Scientist: A tryptophan stands out at this site, set in a helix of the target, an ASCH domain-containing protein from Nocardioides. A 77-residue minibinder is modelled against it.

The target sequence is: MKALSVRQPWAWAILRAGKNIENRTRSTSHRGLLLIHASRSMAATAEHQQIEQLAHPLRIPPFGRPAEDTALKFGAIIGAVNLDRVHTCDGSCSPWAWPDATHWVVSNPIVLTEHIDVPGRLGVWDVPVDIADRVRAAMPR

The starting binder is: MSYIVREFQISEKLKAYLFISEDKKIVAILILYDGAPIPPKLQKINENIKKIKAKTKSGKIINIYLDKDANVIGVEQ

Colleague: That tryptophan is target W12, and binder V5, Y17 and F19 gather around it. The binder's first strand also pairs with the target's backbone at T70 and L72. All structures and changes in binding here come from calculation, not experiment. Each design makes replacements in the binder and is compared with the reference, the best design so far.

Scientist: What does F19→L + I45→Y + G74→D do?

Colleague: It brings a large predicted loss. Binder F19 rests against target P9, W12 and L72, I45 meets target L54, and G74 lies near target I60, P61 and F63. The variant has no reliable placement. A smaller nonpolar group, a bulkier one and a charge near a greasy patch are all possible causes.

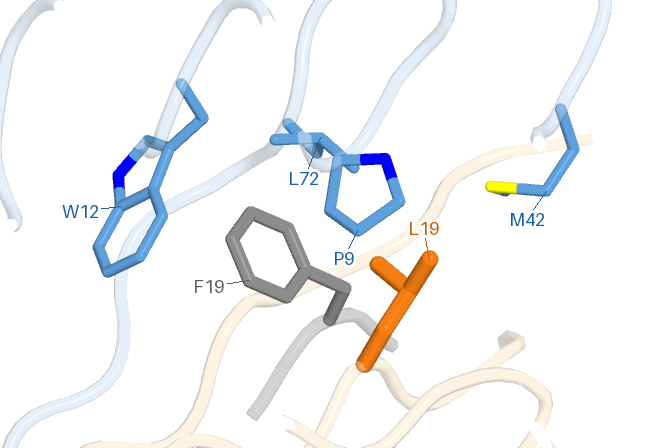
F19→L beside target P9, W12, M42 and L72, with the old side chain gray, the new one orange and target residues blue. Each close-up shows one of several predicted models, with close polar atoms joined by dashes; the discussion ignores those that don't recur across predictions.

Scientist: And K41→L + Q43→H + Y65→K?

Colleague: The calculation strongly disfavors it and finds no trustworthy complex. Binder K41 and Q43 only graze the target around Q50, whereas Y65 leans on target I60. Trading that ring for a charge may be the cost, but it is not tested alone.

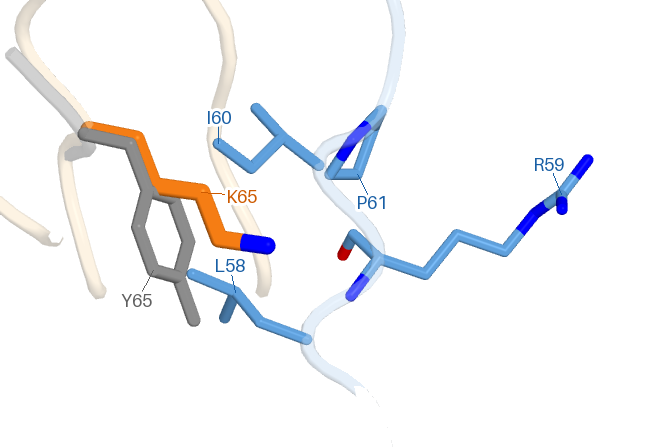
Y65→K near target L58, R59, I60 and P61, with the variant laid onto the earlier pose.

Scientist: What about V5→I alone?

Colleague: A large predicted loss. Binder V5 fits against target W12 and L72 while its backbone hydrogen-bonds to target T70. Isoleucine adds just one carbon, yet the docking becomes uncertain, which suggests very little spare room.

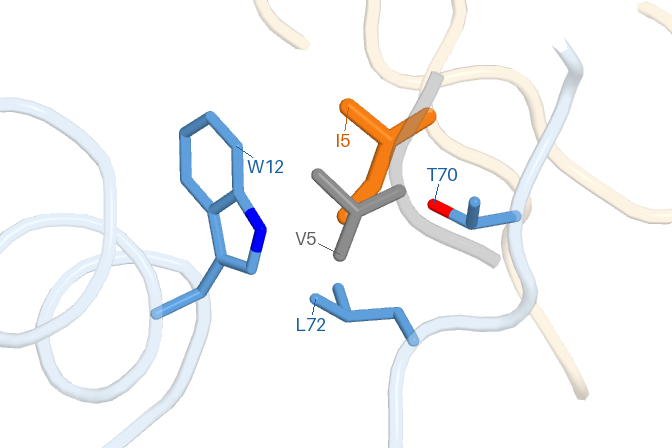
V5→I among target W12, T70 and L72.

Scientist: How does A28→I + P37→S fare?

Colleague: It is disfavored. Binder A28 sits snugly on target P9, while isoleucine only brushes it and nearby residues. Binder P37 contacts target P95 and W96, and serine keeps only W96. The binder moves, and its E7 loses a backbone hydrogen bond to target E68. Either replacement could contribute.

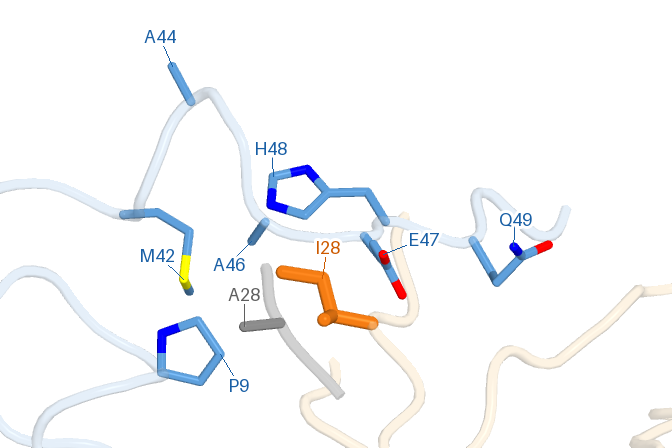
A28→I near target P9, M42, E47 and H48.

Scientist: What happens with R6→Y + F19→V + L30→F?

Colleague: There is a predicted loss. Binder R6 gives up its salt bridge to target D69, and the tyrosine meets target I60 and P66 in an altered pose. Valine at 19 hardly reaches target P9 and L72 and leaves W12. Phenylalanine at 30 covers target P9, W10, W12 and A13, far more than leucine does, but apparently cannot offset the rest.

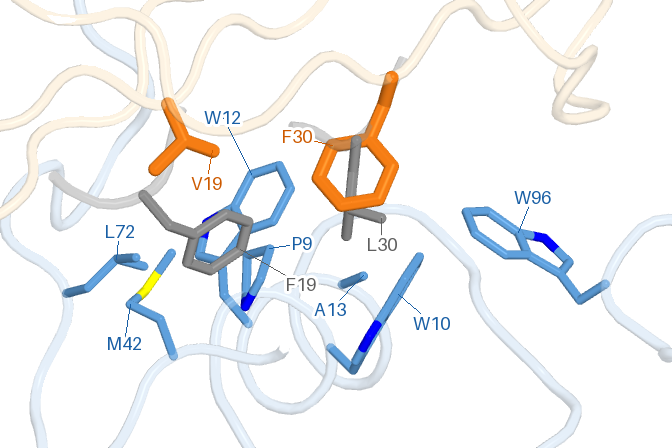
L30→F and F19→V around target P9, W10, W12, A13 and L72.

Scientist: And I49→P?

Colleague: The calculation disfavors it. Binder I49 nestles against target L58 and I60, while proline only skims target I51 in a repositioned complex. Proline also lacks the backbone NH that strands use for pairing, so both shape and packing may suffer.

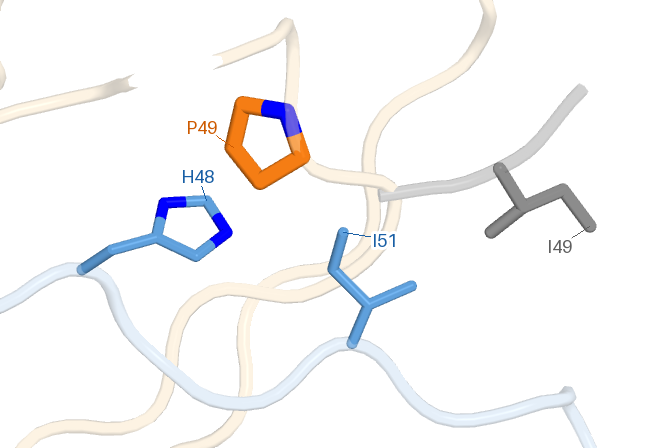
I49→P near target H48 and I51, with the old binder laid onto the new pose.

Scientist: What does V5→Y give?

Colleague: A predicted loss, with no dependable binding arrangement. The ring would have to fit where valine meets target W12 and L72. Both larger residues tried here lose, consistent with a cramped site, though the contacts do not explain why tyrosine costs less than isoleucine.

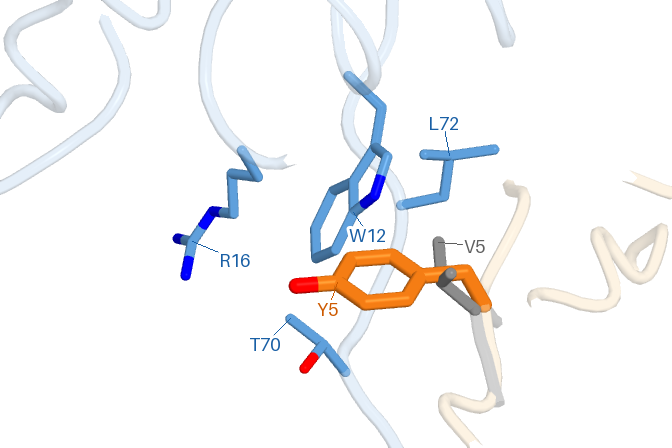
V5→Y beside target W12, R16, T70 and L72.

Scientist: How about Y3→D + E7→D + L32→F?

Colleague: That is heavily disfavored, and the complex is left unresolved. Binder Y3 lies across target M42, L72 and F74, a nonpolar surface ill suited to aspartate. That is a plausible cause, although the design also shortens E7 beside target E68 and enlarges L32 against target W96.

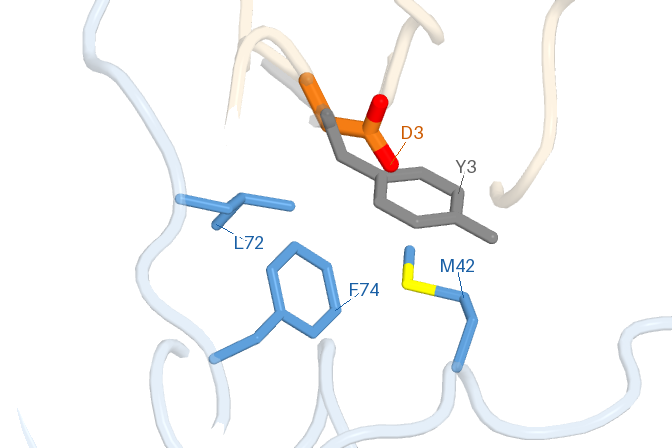
Y3→D facing target M42, L72 and F74.

Scientist: And F8→W?

Colleague: This gives a predicted gain and becomes the reference. Binder F8 contacts target F63 and A67. Tryptophan keeps both and reaches target R65 and P66, so its broader ring probably covers this loop better. Binder I29 also picks up target A46.

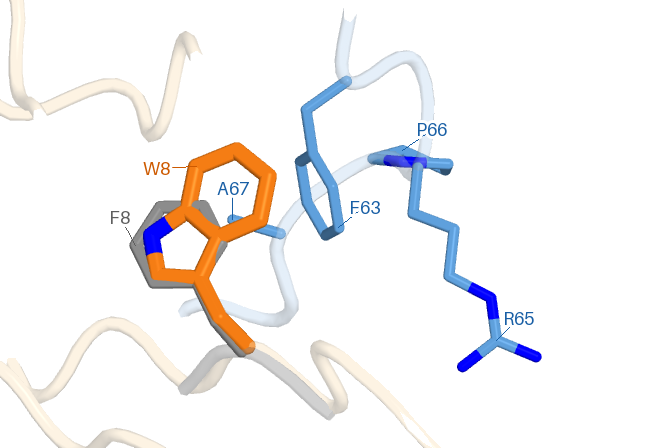
F8→W against target F63, R65, P66 and A67.

Scientist: What comes of E7→Q + E76→D?

Colleague: A large predicted loss. Glutamine at 7 removes a like-charge pairing with target E68 and hydrogen-bonds to it, which looks helpful. Aspartate at 76 loses only a faint contact with target R59. Those local changes explain little, but elsewhere binder Y65 and I73 both leave target I60.

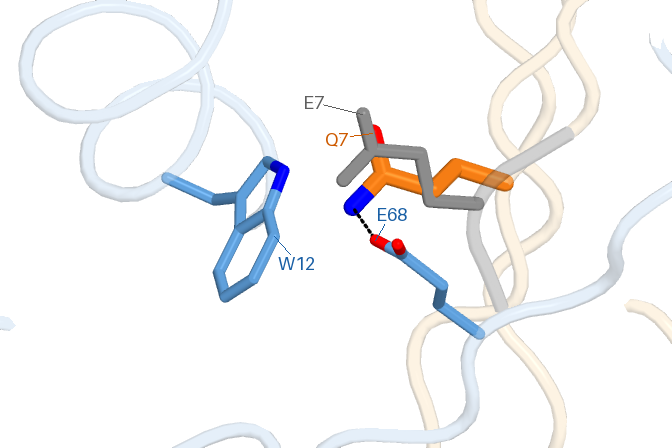
E7→Q near target W12 and E68.

Scientist: And K51→R + N71→F?

Colleague: The calculation favors the pair, so both join W8 in the reference. Binder K51 grazes target E52, and arginine grazes target I51 instead. Binder N71 has no steady partner, while phenylalanine reaches target A67. Binder W8 and I10 gain hydrogen bonds with target R65, and binder L42 pairs with the backbone of target Q49. The credit cannot be divided.

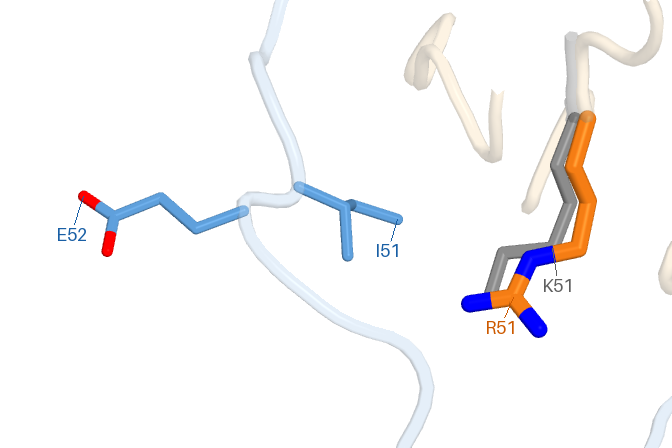
K51→R beside target I51 and E52.

Scientist: What is the effect of I29→P?

Colleague: It is strongly disfavored. Binder I29 makes a backbone hydrogen bond to target T45 and rests on target A46. With proline the bond disappears and the contact fades, probably because its ring replaces the backbone NH. Hydrogen bonds from binder E7 and W8 go too.

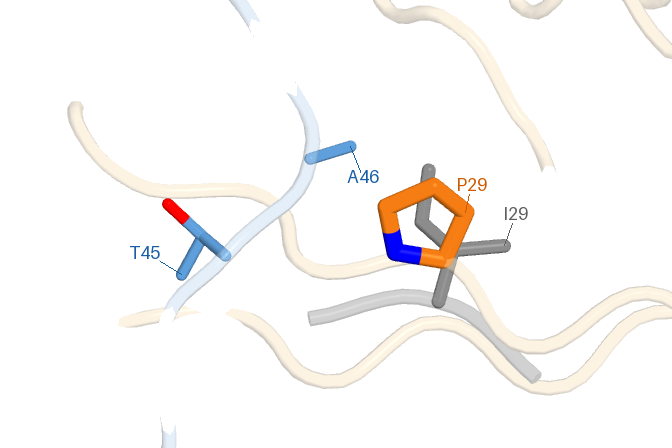
I29→P next to target T45 and A46.

Scientist: How does L32→Q + I73→W do?

Colleague: The predicted loss is large, and no convincing pose emerges. Binder L32 lies against target A17 and W96, and I73 against target I60. Polarity at the first contact or excess bulk at the second could be responsible.

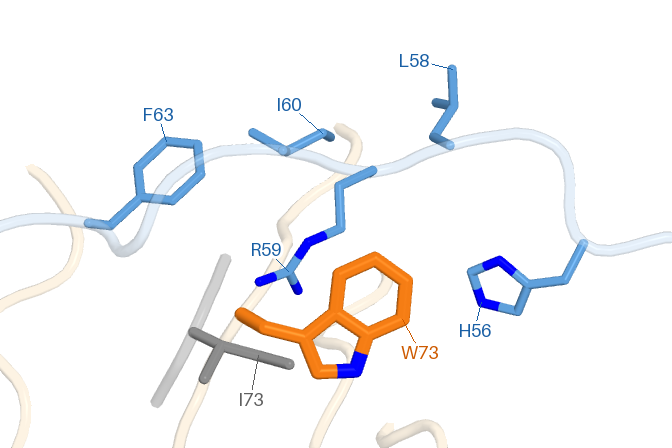
I73→W near target H56, L58, R59, I60 and F63.

Scientist: And R6→Q + I26→M + L32→Y?

Colleague: The calculation weighs heavily against it. Glutamine at 6 cannot keep the salt bridge to target D69. Position 26 trades a slight contact with target H48 for one with Q53. Tyrosine at 32 keeps target A17 and W96 and adds a hydrogen bond to A17's backbone. The binder settles differently, with its W8 off target F63. The missing salt bridge is a suspect, without being isolated.

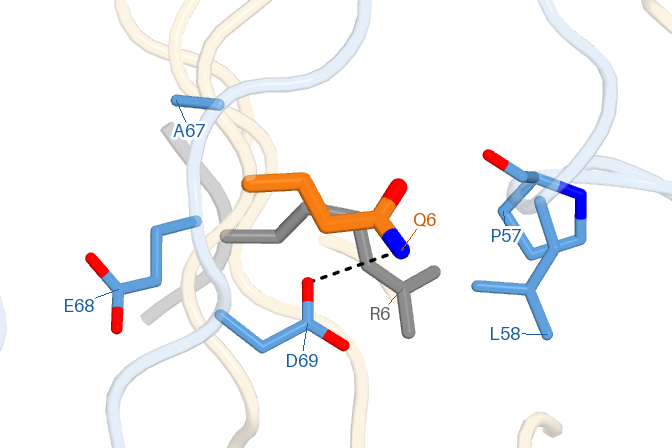
R6→Q near target L58, A67, E68 and D69.

Scientist: What about Y17→D + K41→A?

Colleague: A large predicted loss. Binder Y17 contacts target W12 and A17 and hydrogen-bonds to the backbone of target R16. Aspartate keeps only W12, placing a charge beside that ring. Alanine at 41 sheds only marginal contacts with target E47 and Q49, so the tyrosine seems the likelier cost.

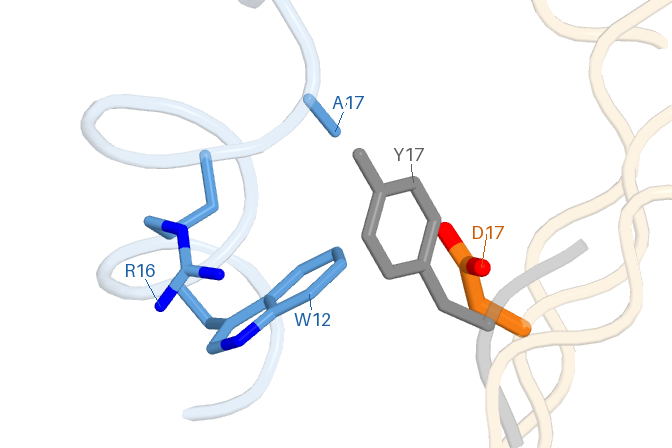
Y17→D beside target W12, R16 and A17.

Scientist: And F71→L?

Colleague: The prediction is essentially unchanged, and the reference keeps F71. Leucine loses the ring's contact with target A67, so that contact appears to be worth little.

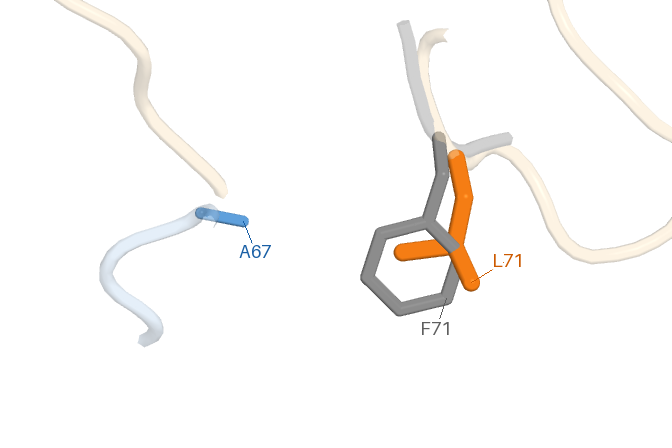
F71→L near target A67.

Scientist: What does Y3→F + E7→K + V72→T do?

Colleague: It is sharply disfavored. Phenylalanine at 3 retains target M42, L72 and F74, and threonine at 72 retains target F63. Lysine at 7 keeps the backbone bond to target E68 but loses its packing there and forms no salt bridge. Binder I10 loses its bond to target R65. These modest changes do not account for so large a loss.

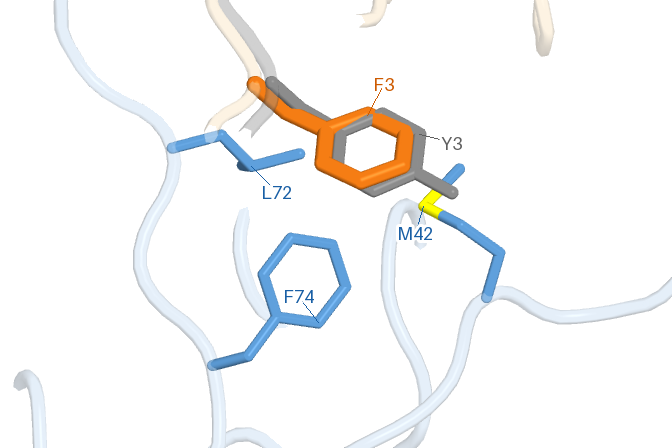
Y3→F against target M42, L72 and F74.

Scientist: And E7→L + F19→E?

Colleague: Here the predicted loss is large, with no credible docking. Leucine removes the charge beside target E68, but glutamate replaces a ring enclosed by target P9, W12, M42 and L72. Burying a charge there is probably costly, though position 7 may contribute.

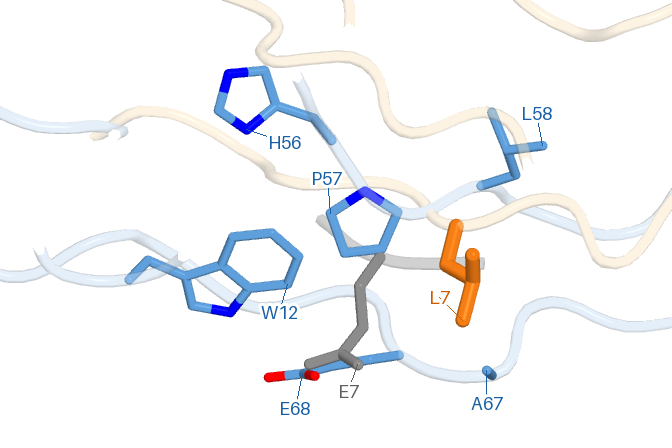
E7→L near target W12, A67 and E68.

Scientist: How does K41→F + F71→N + I73→V fare?

Colleague: It is favored by the calculation and becomes the reference. Binder K41 only brushes target E47 and Q49, while phenylalanine settles on target H48. Asparagine returns at 71, leaving target A67 and skimming R65. Valine at 73 trades firm contact with target I60 for light contacts along L58 to P61. Binder V27 gains backbone pairing with target T45, while E7 loses its pairing with target E68. The new ring may help, but the three are not separated.

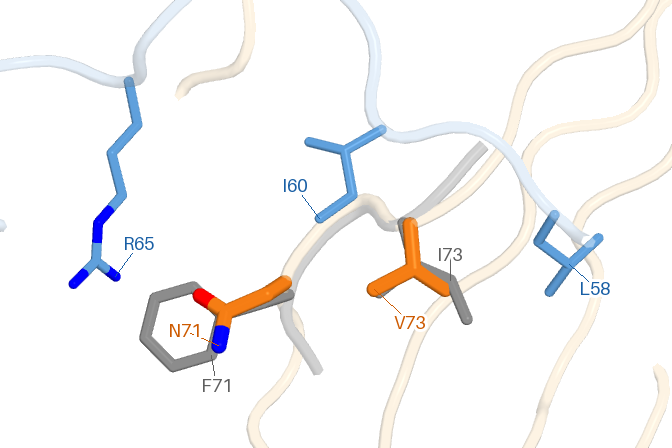
I73→V and F71→N near target L58, I60 and R65, with the old binder laid onto the new pose.

Scientist: Which design is best overall?

Colleague: That last one, a large predicted gain over the start with a confidently modelled interface. It carries F8→W + K41→F + K51→R + I73→V.

Its sequence is: MSYIVREWQISEKLKAYLFISEDKKIVAILILYDGAPIPPFLQKINENIKRIKAKTKSGKIINIYLDKDANVVGVEQ

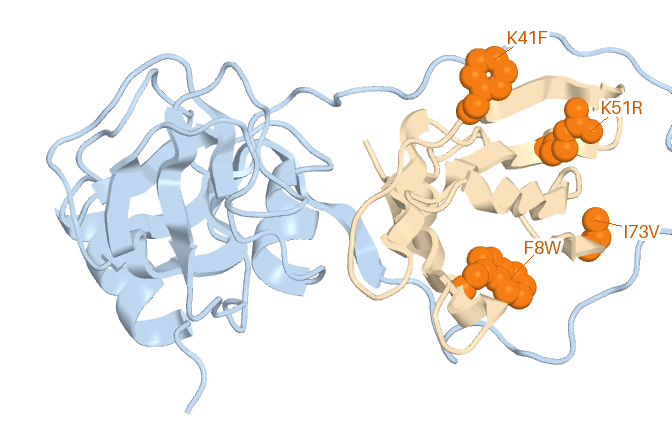
The final complex, with the target pale blue, the binder pale orange and side chains that differ from the start as orange spheres.

Scientist: So what does this target want from a binder?

Colleague: The predictions favor a closely fitted nonpolar core: binder Y3 across target M42, L72 and F74, a compact V5 against target W12 and L72, and aromatic residues at 17 and 19 nearby. Tryptophan at 8 suits the loop around target R65. The best design also keeps binder R6 paired with target D69, places F41 on target H48, and has salt bridges from binder K50 and R51 to target E47 and E52. Backbone hydrogen bonds hold binder 3 and 5 to target L72 and T70, binder 27 and 29 to target T45, and binder 42, 44 and 45 to the loop from target H48 to E52.

The clearest things to avoid are extra bulk at binder position 5 and proline at 29 or 49. Designs with acidic residues at 3, 17 or 19, or without R6 or E7, are also disfavored, although those replacements always come with others.